Engineer: How can a nanobody grip strands where greasy side chains lie among charged and polar ones? The target is LSm5 from Saccharomycetales.

Target sequence: MSLPDVLPLEVIDKTINQPVWIILQSNREFTGTLVGFDDFVNVIIDDAKEYIVNDNGENELVMEHHGRLLLSGGNINMLVPGGKKDI

Starting nanobody: QVQLVQSGGGLVQAGGSLRLSCAASVRLSSIMLIGWYRQAPGKQRELVADILFNGRPTYADSGKGRFTISRDNAKNTVYLQMNRLKPEDTAVYYCHALLSDKEGKSAWGQGTQVTVSS

Folding the sequences together gives this model.
Amino acid sequence: MSLPDVLPLEVIDKTINQPVWIILQSNREFTGTLVGFDDFVNVIIDDAKEYIVNDNGENELVMEHHGRLLLSGGNINMLVPGGKKDI
Amino acid sequence: QVQLVQSGGGLVQAGGSLRLSCAASVRLSSIMLIGWYRQAPGKQRELVADILFNGRPTYADSGKGRFTISRDNAKNTVYLQMNRLKPEDTAVYYCHALLSDKEGKSAWGQGTQVTVSS
């Protein structure tokens, strides 16, 4: 991490072992504990809860994942440190 | 399809050491996370240790300070060195890998028994 403006990776690194909210480019979202990530922002989250966003903009829980789950960076729109407080 | 072939394990007296091996049929660079779970009779499968592609390890509390995970990229093999073994470490140990793809594709090894006698 020696690039002048690699602030997103530095922020993501500080989120390791903490809650995270991940918004995919689709209507799918995840919450869980960030375990690790690579330079392409492929991420591994622990004990993830998977949501879909319905037509009213509300999150509906569709699955609870137990253990490690890998999410491809190519599908991620946004990664929010701290998780999502309302869900 | 990725295959994980385990070796090592067996019977050891308390205080002893064992090294578990897990050889992958693909290069470790194509595996984002690889490590070990264990399952004792009547218990749920639990993480023991895993290691990211970049070499960063994670250890469960049960083995922290006693277990060391490492990898040899040339041999496509991950090792779990288990020292100062206790009877509570008796379990079947499974190698597990998460591959770099969108669906979280994974593979499990066949399992190896570790028995620690008092």
């Amino acid at each position: 991490m020696s690039l002048p403006d690699v602030l997103p990776l530095e922020v993501i690194d500080k989120t390791i072992n903490q809650p995270v909210w991940i918004i995919l480019q689709s209507n799918r979202e995840f919450t869980g504990t960030l375990v690790g990530f690579d330079d392409f922002v492929n991420v591994i989250i622990d004990d993830a809860k998977e949501y879909i966003v319905n037509d009213n903009g509300e999150n509906e829980l569709v699955m609870e994942h137990h253990g490690r789950l890998l999410l491809s960076g190519g599908n991620i729109n946004m990664l929010v440190p701290g998780g999502k407080k309302d869900i | 399809q990725v295959q994980l072939v385990q070796s090592g394990g067996g019977l050891v007296q308390a205080g002893g050491s064992l090294r578990l091996s897990c050889a992958a049929s693909v290069r470790l660079s194509s595996i984002m996370l690889i490590g070990w779970y264990r399952q004792a009779p009547g218990k749920q499968r639990e993480l023991v240790a895993d290691i990211l592609f970049n070499g960063r390890p994670t250890y469960a509390d049960s083995g922290k300070g006693r277990f060391t995970i490492s990898r040899d990229n040339a041999k496509n093999t991950v090792y779990l060195q288990m020292n100062r073994l206790k009877p509570e470490d008796t379990a079947v140990y499974y190698c597990h890998a998460l591959l770099s793809d969108k669906e979280g594709k994974s593979a499990w090894g066949q399992g190896t028994q570790v028995t620690v006698s008092s």

Analyst: It has to cover the hydrophobic surface without stranding the charges. Numbering runs sequentially along each chain, without an antibody scheme. Every structure and outcome here is computed, not measured.

Initially, the nanobody's M32 and L33 in CDR1 lie against a patch around target I44. In CDR2, D50 forms a salt bridge with target R68, while L52, F53 and R56 add packing.

Engineer: What about F53->Y + D101->R? F53 rests against target F37 and D38; D101, in CDR3, has no steady partner.

Analyst: This mutant ranks lower, so the start remains the running best. No reliable binding mode emerges, and neither mutation can be singled out.

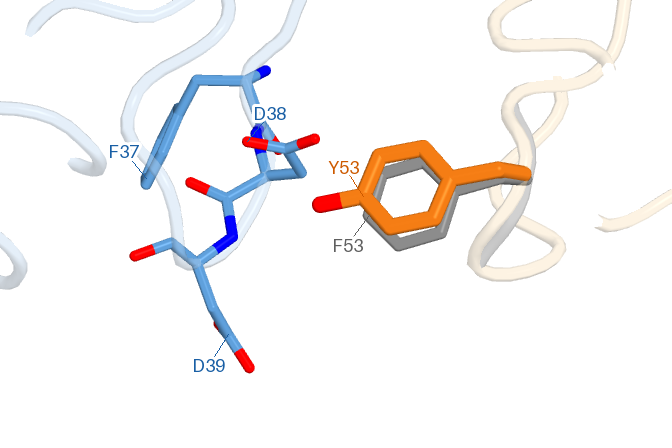
F53->Y laid onto the earlier pose near target F37, D38 and D39, with the old side chain gray, the new one orange and target residues blue. Dashes in these pictures mark polar contacts in a single prediction; some don't hold up in repeat predictions, and the text doesn't count them.

Engineer: And F53->N + G104->P? G104, in CDR3, only grazes target L70.

Analyst: The pair is computed to be favorable and becomes the running best. Neither new residue makes steady contact, but the nanobody's L98 settles against target I44 and L70. Proline may restrain the loop, though the mutations' effects are inseparable.

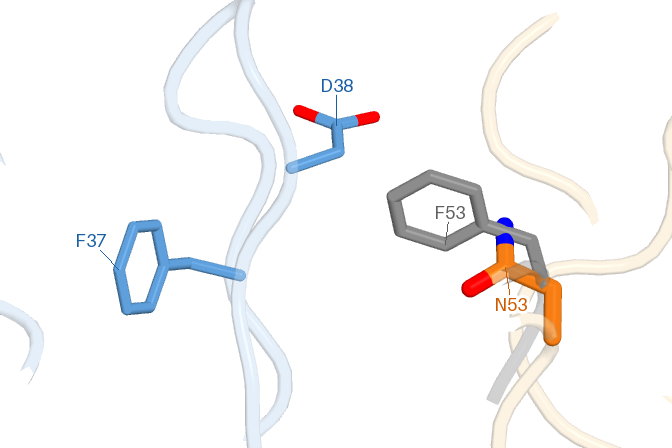
F53->N beside target F37 and D38.

Engineer: L99 in CDR3 also skims target L70. What does L99->W do?

Analyst: It gives a better predicted binder and is kept. Tryptophan hardly reaches L70 either, but the nanobody's S100 gains a hydrogen bond to target S72 while L98 loses its packing. The effect is probably indirect, through loop shape.

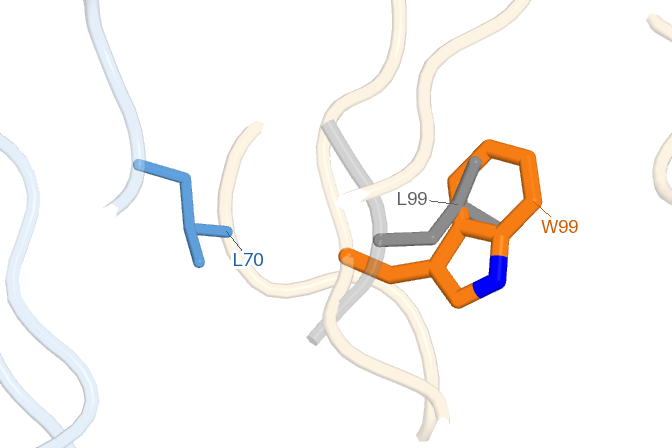
L99->W near target L70.

Engineer: L52 lies over target G36. How does L52->W fare?

Analyst: It ranks far lower, with no dependable pose. Glycine leaves the strand's backbone exposed, but an indole may be too large for that space.

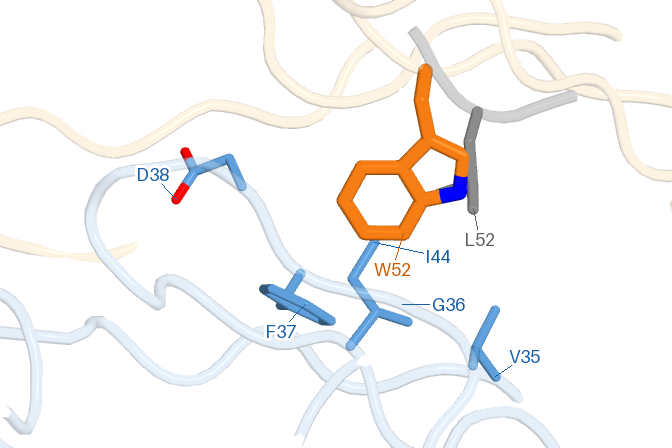
L52->W with target V35, G36, F37, D38 and I44.

Engineer: What about L98->F, where the CDR3 leucine now just brushes target R68 and L70?

Analyst: It is computed to be strongly unfavorable, and the complex becomes uncertain. The ring may not fit the loop as currently arranged.

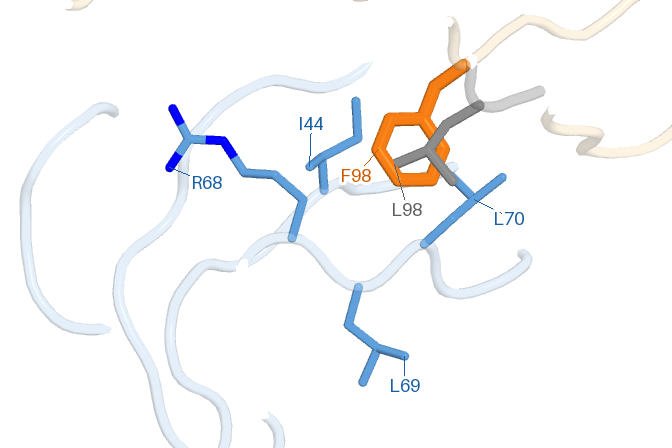
L98->F near target I44, R68 and L70.

Engineer: And L33->H? That leucine touches target I44 and R68.

Analyst: The mutant is a much poorer predicted binder, without a convincing placement. A polar imidazole plausibly covers isoleucine less well.

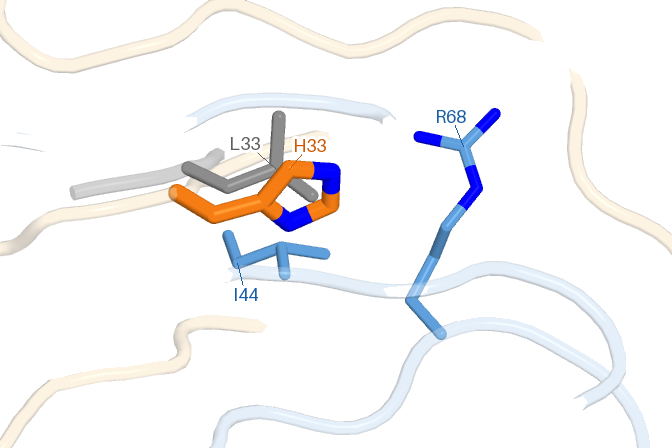
L33->H beside target I44 and R68.

Engineer: Suppose the leucine over target G36 changes by L52->P.

Analyst: That ranks lower. Proline touches target V35 instead. The nanobody's N54 contacts target F37 and hydrogen-bonds to its backbone, and L98 regains target I44, but S100 loses its bond to target S72. The rearrangement apparently costs more than it returns.

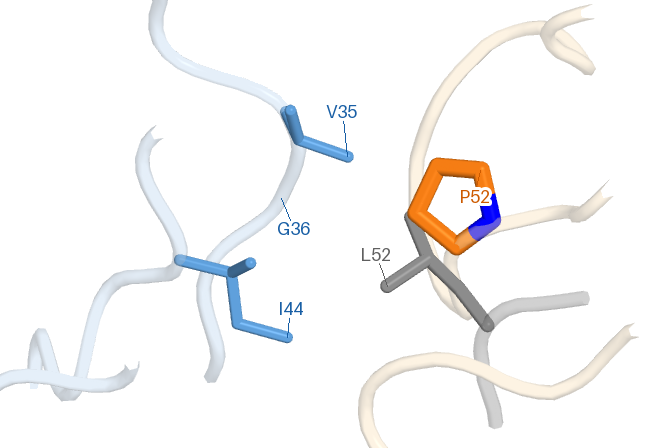
L52->P with target V35, G36 and I44.

Engineer: What of L33->Y + L98->F? L33 meets target I44 and R68, while L98 skims R68 and L70.

Analyst: Together they are computed to be very unfavorable, leaving the pose unresolved. L98->F does similarly alone, so this says little about tyrosine.

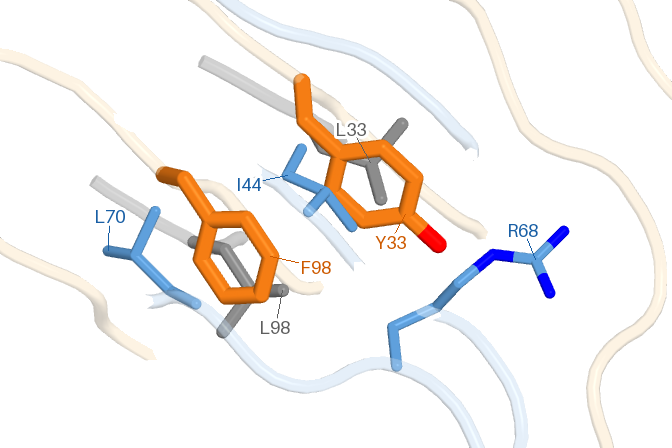
L33->Y + L98->F near target I44, R68 and L70.

Engineer: And L52->F + L98->F, replacing the leucines over target G36 and near R68 and L70?

Analyst: This ranks far lower, again with no trustworthy complex, and L52->F cannot be judged separately. The running best still carries F53->N + L99->W + G104->P.

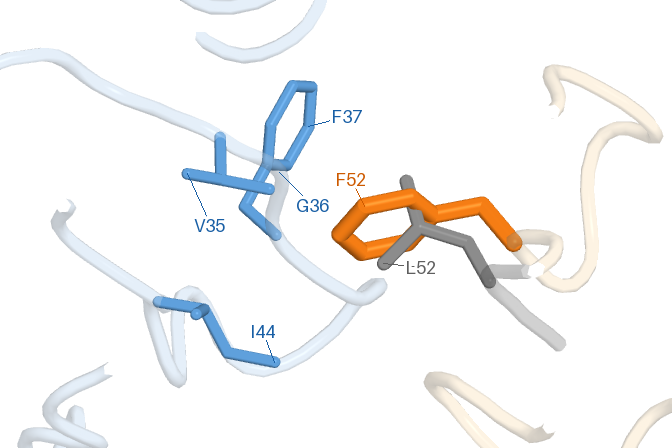
L52->F with target V35, G36, F37 and I44.

Engineer: How about L52->F + L98->F + W99->I? That also replaces the tryptophan grazing target L70.

Analyst: This is a better predicted binder, and all three carry forward. F52 covers target V35 and G36, while F98 spans target I44, R68 and L70. The nanobody's S100 trades target S72 for packing and a hydrogen bond with D38, and D101's backbone bonds to target N42.

Only position 99 differs from the previous mutant, yet I99 has no steady target contact. Removing tryptophan probably lets CDR3 settle in a way that accommodates the rings.

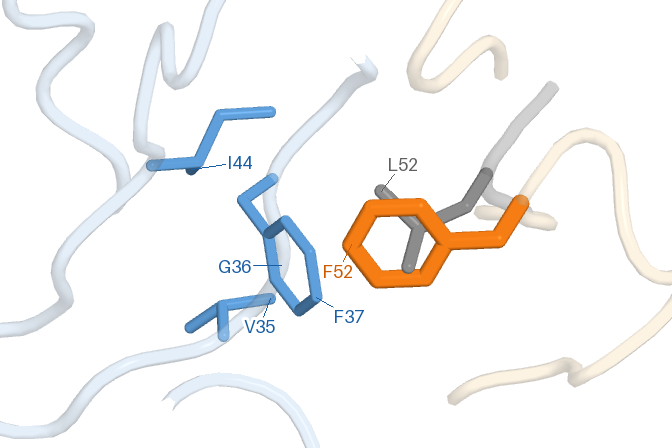
L52->F against target V35, G36, F37 and I44.

Engineer: L33 now touches only target I44. What does L33->Y do here?

Analyst: It ranks higher and joins the running best. Y33 contacts target I44 and R68, and F52 now reaches I44 too. Tyrosine's ring can cover hydrocarbon and lie along arginine, which likely suits this spot. Its earlier poor showing came with W99 present.

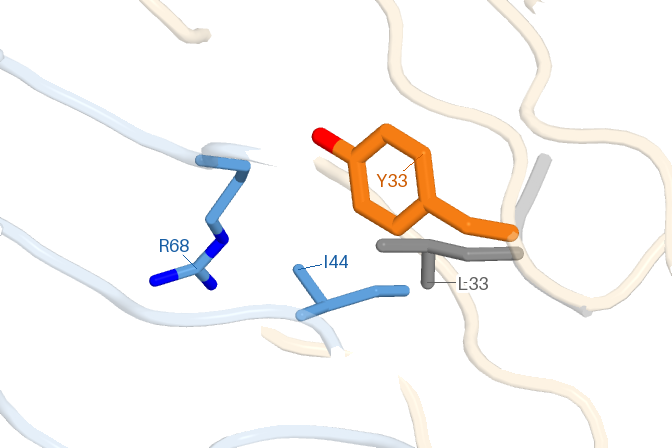
L33->Y beside target I44 and R68.

Engineer: And D101->R, where the backbone bonds to target N42?

Analyst: It is computed to be highly unfavorable, with no credible pose. Arginine retains the backbone atoms, so that contact doesn't explain the result; added bulk or reversed charge may disturb the loop.

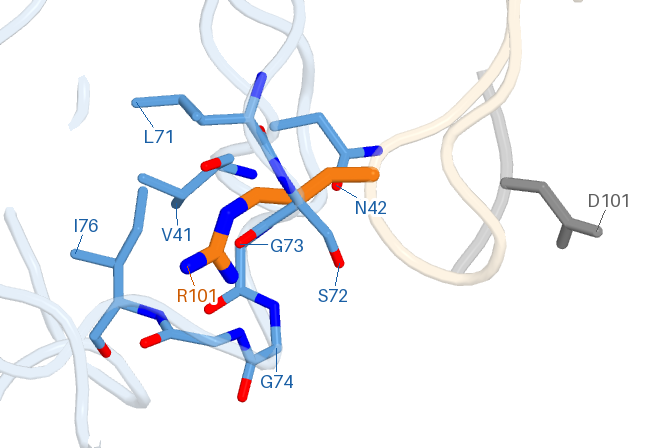
D101->R laid onto the earlier pose near target N42, S72 and N75.

Engineer: P104 now nestles against target N42, L70 and S72. What about P104->H?

Analyst: That makes a far poorer predicted binder whose placement is uncertain. Histidine probably sacrifices both proline's compact fit and its backbone restraint.

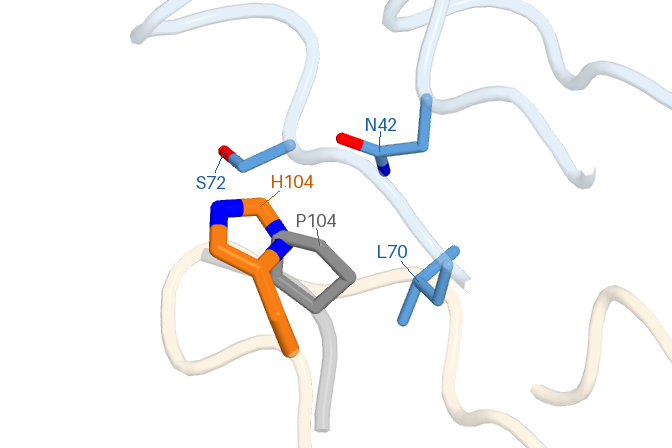
P104->H with target N42, L70 and S72.

Engineer: How does D50->N + F98->W compare? D50 pairs with target R68, and F98 covers I44, R68 and L70.

Analyst: It ranks far lower and yields no reliable complex. Asparagine cannot form the salt bridge, and tryptophan may crowd the patch; either could be responsible.

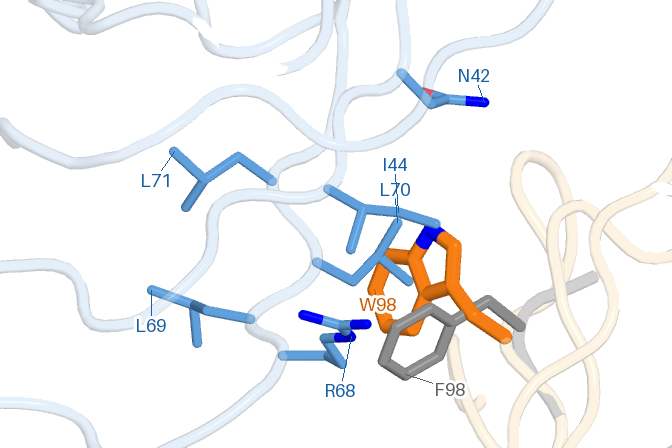
F98->W laid onto the earlier pose near target I44, R68 and L70.

Engineer: And F52->W + S100->A? F52 covers target V35, G36 and I44, while S100 bonds to D38.

Analyst: The combination is computed to be strongly unfavorable, with the pose unsettled. Alanine lacks the bonding hydroxyl, and W52 also fares badly in the earlier background, so both are suspect.

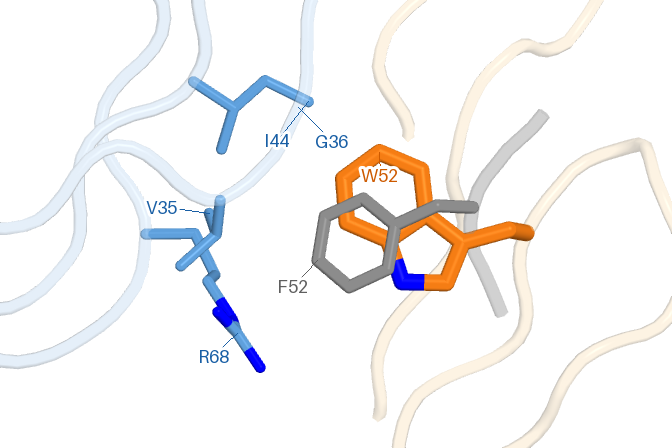
F52->W near target V35, G36, I44 and R68.

Engineer: What about F98->V + K105->I? F98 spans target I44, R68 and L70; K105, in CDR3, scarcely reaches L70.

Analyst: This is a much poorer predicted binder. V98 retains only L70, and I105 has no steady partner. Lost coverage is the likely cause, though I105 may contribute.

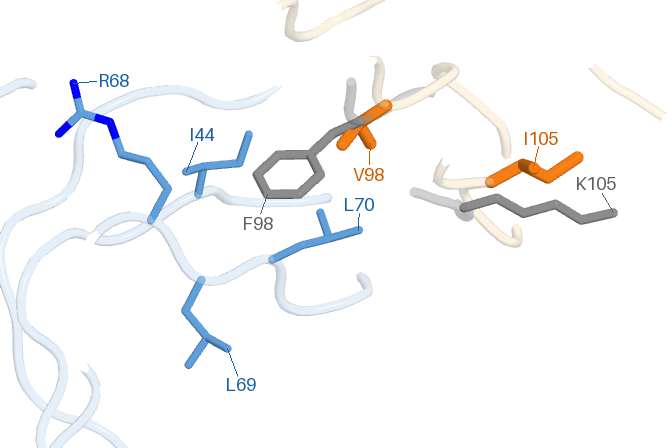
F98->V + K105->I near target I44, R68 and L70.

Engineer: And F52->Y + S100->T, at the ring over target V35, G36 and I44 and the serine bonded to D38?

Analyst: It ranks far lower, without a dependable binding mode. The added hydroxyl could be buried unpaired, or threonine's methyl could crowd D38; the pair leaves that open.

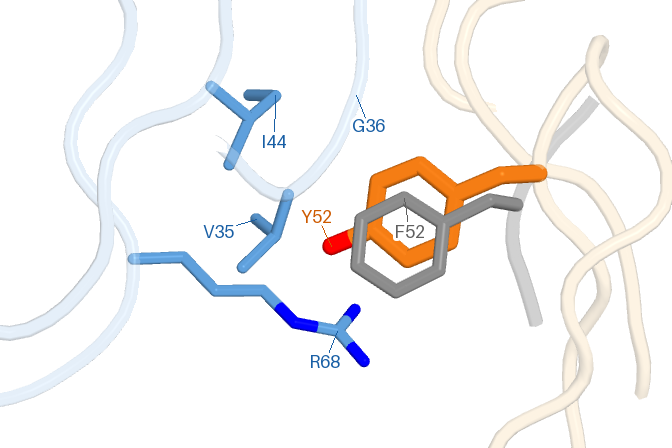
F52->Y near target V35, G36, I44 and R68.

Engineer: Which design is best overall?

Analyst: The one carrying L33->Y + L52->F + F53->N + L98->F + L99->I + G104->P. It ranks far higher than the start, and its interface is predicted with confidence.

Final nanobody: QVQLVQSGGGLVQAGGSLRLSCAASVRLSSIMYIGWYRQAPGKQRELVADIFNNGRPTYADSGKGRFTISRDNAKNTVYLQMNRLKPEDTAVYYCHAFISDKEPKSAWGQGTQVTVSS

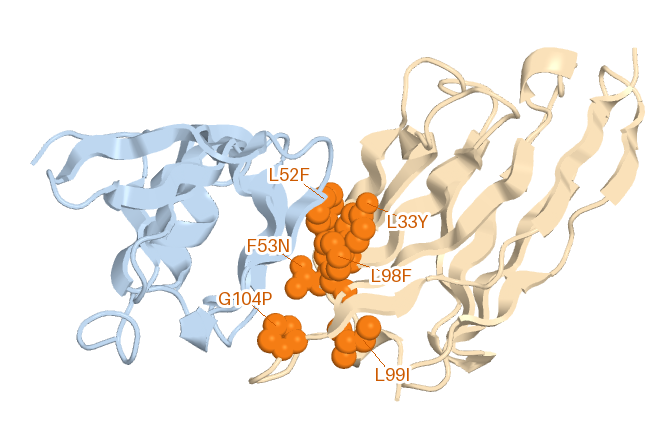
The final complex, with the target pale blue, the nanobody pale orange and side chains that differ from the start as orange spheres.

Engineer: What does this target want from a binder?

Analyst: The predictions favor surrounding target I44 with the nanobody's M32, Y33, F52 and F98. Phenylalanine suits 52, over target V35 and G36, and 98, over target R68 and L70. Compact P104 fits against target N42, L70 and S72, while K102 rests on target F40.

Polar partners complete the modelled interface: D50 and T58 engage target R68, N53 bonds to target F37's backbone, S100 to target D38, and D101's backbone to target N42.

The predictions disfavor tryptophan or proline at 52, histidine at 33 or 104, and arginine at 101. Changes to D50 and S100 fare badly too, though only in combinations. Finally, the aromatic set is favored with isoleucine rather than tryptophan at 99, so even a position that hardly meets the target can govern which side chains fit.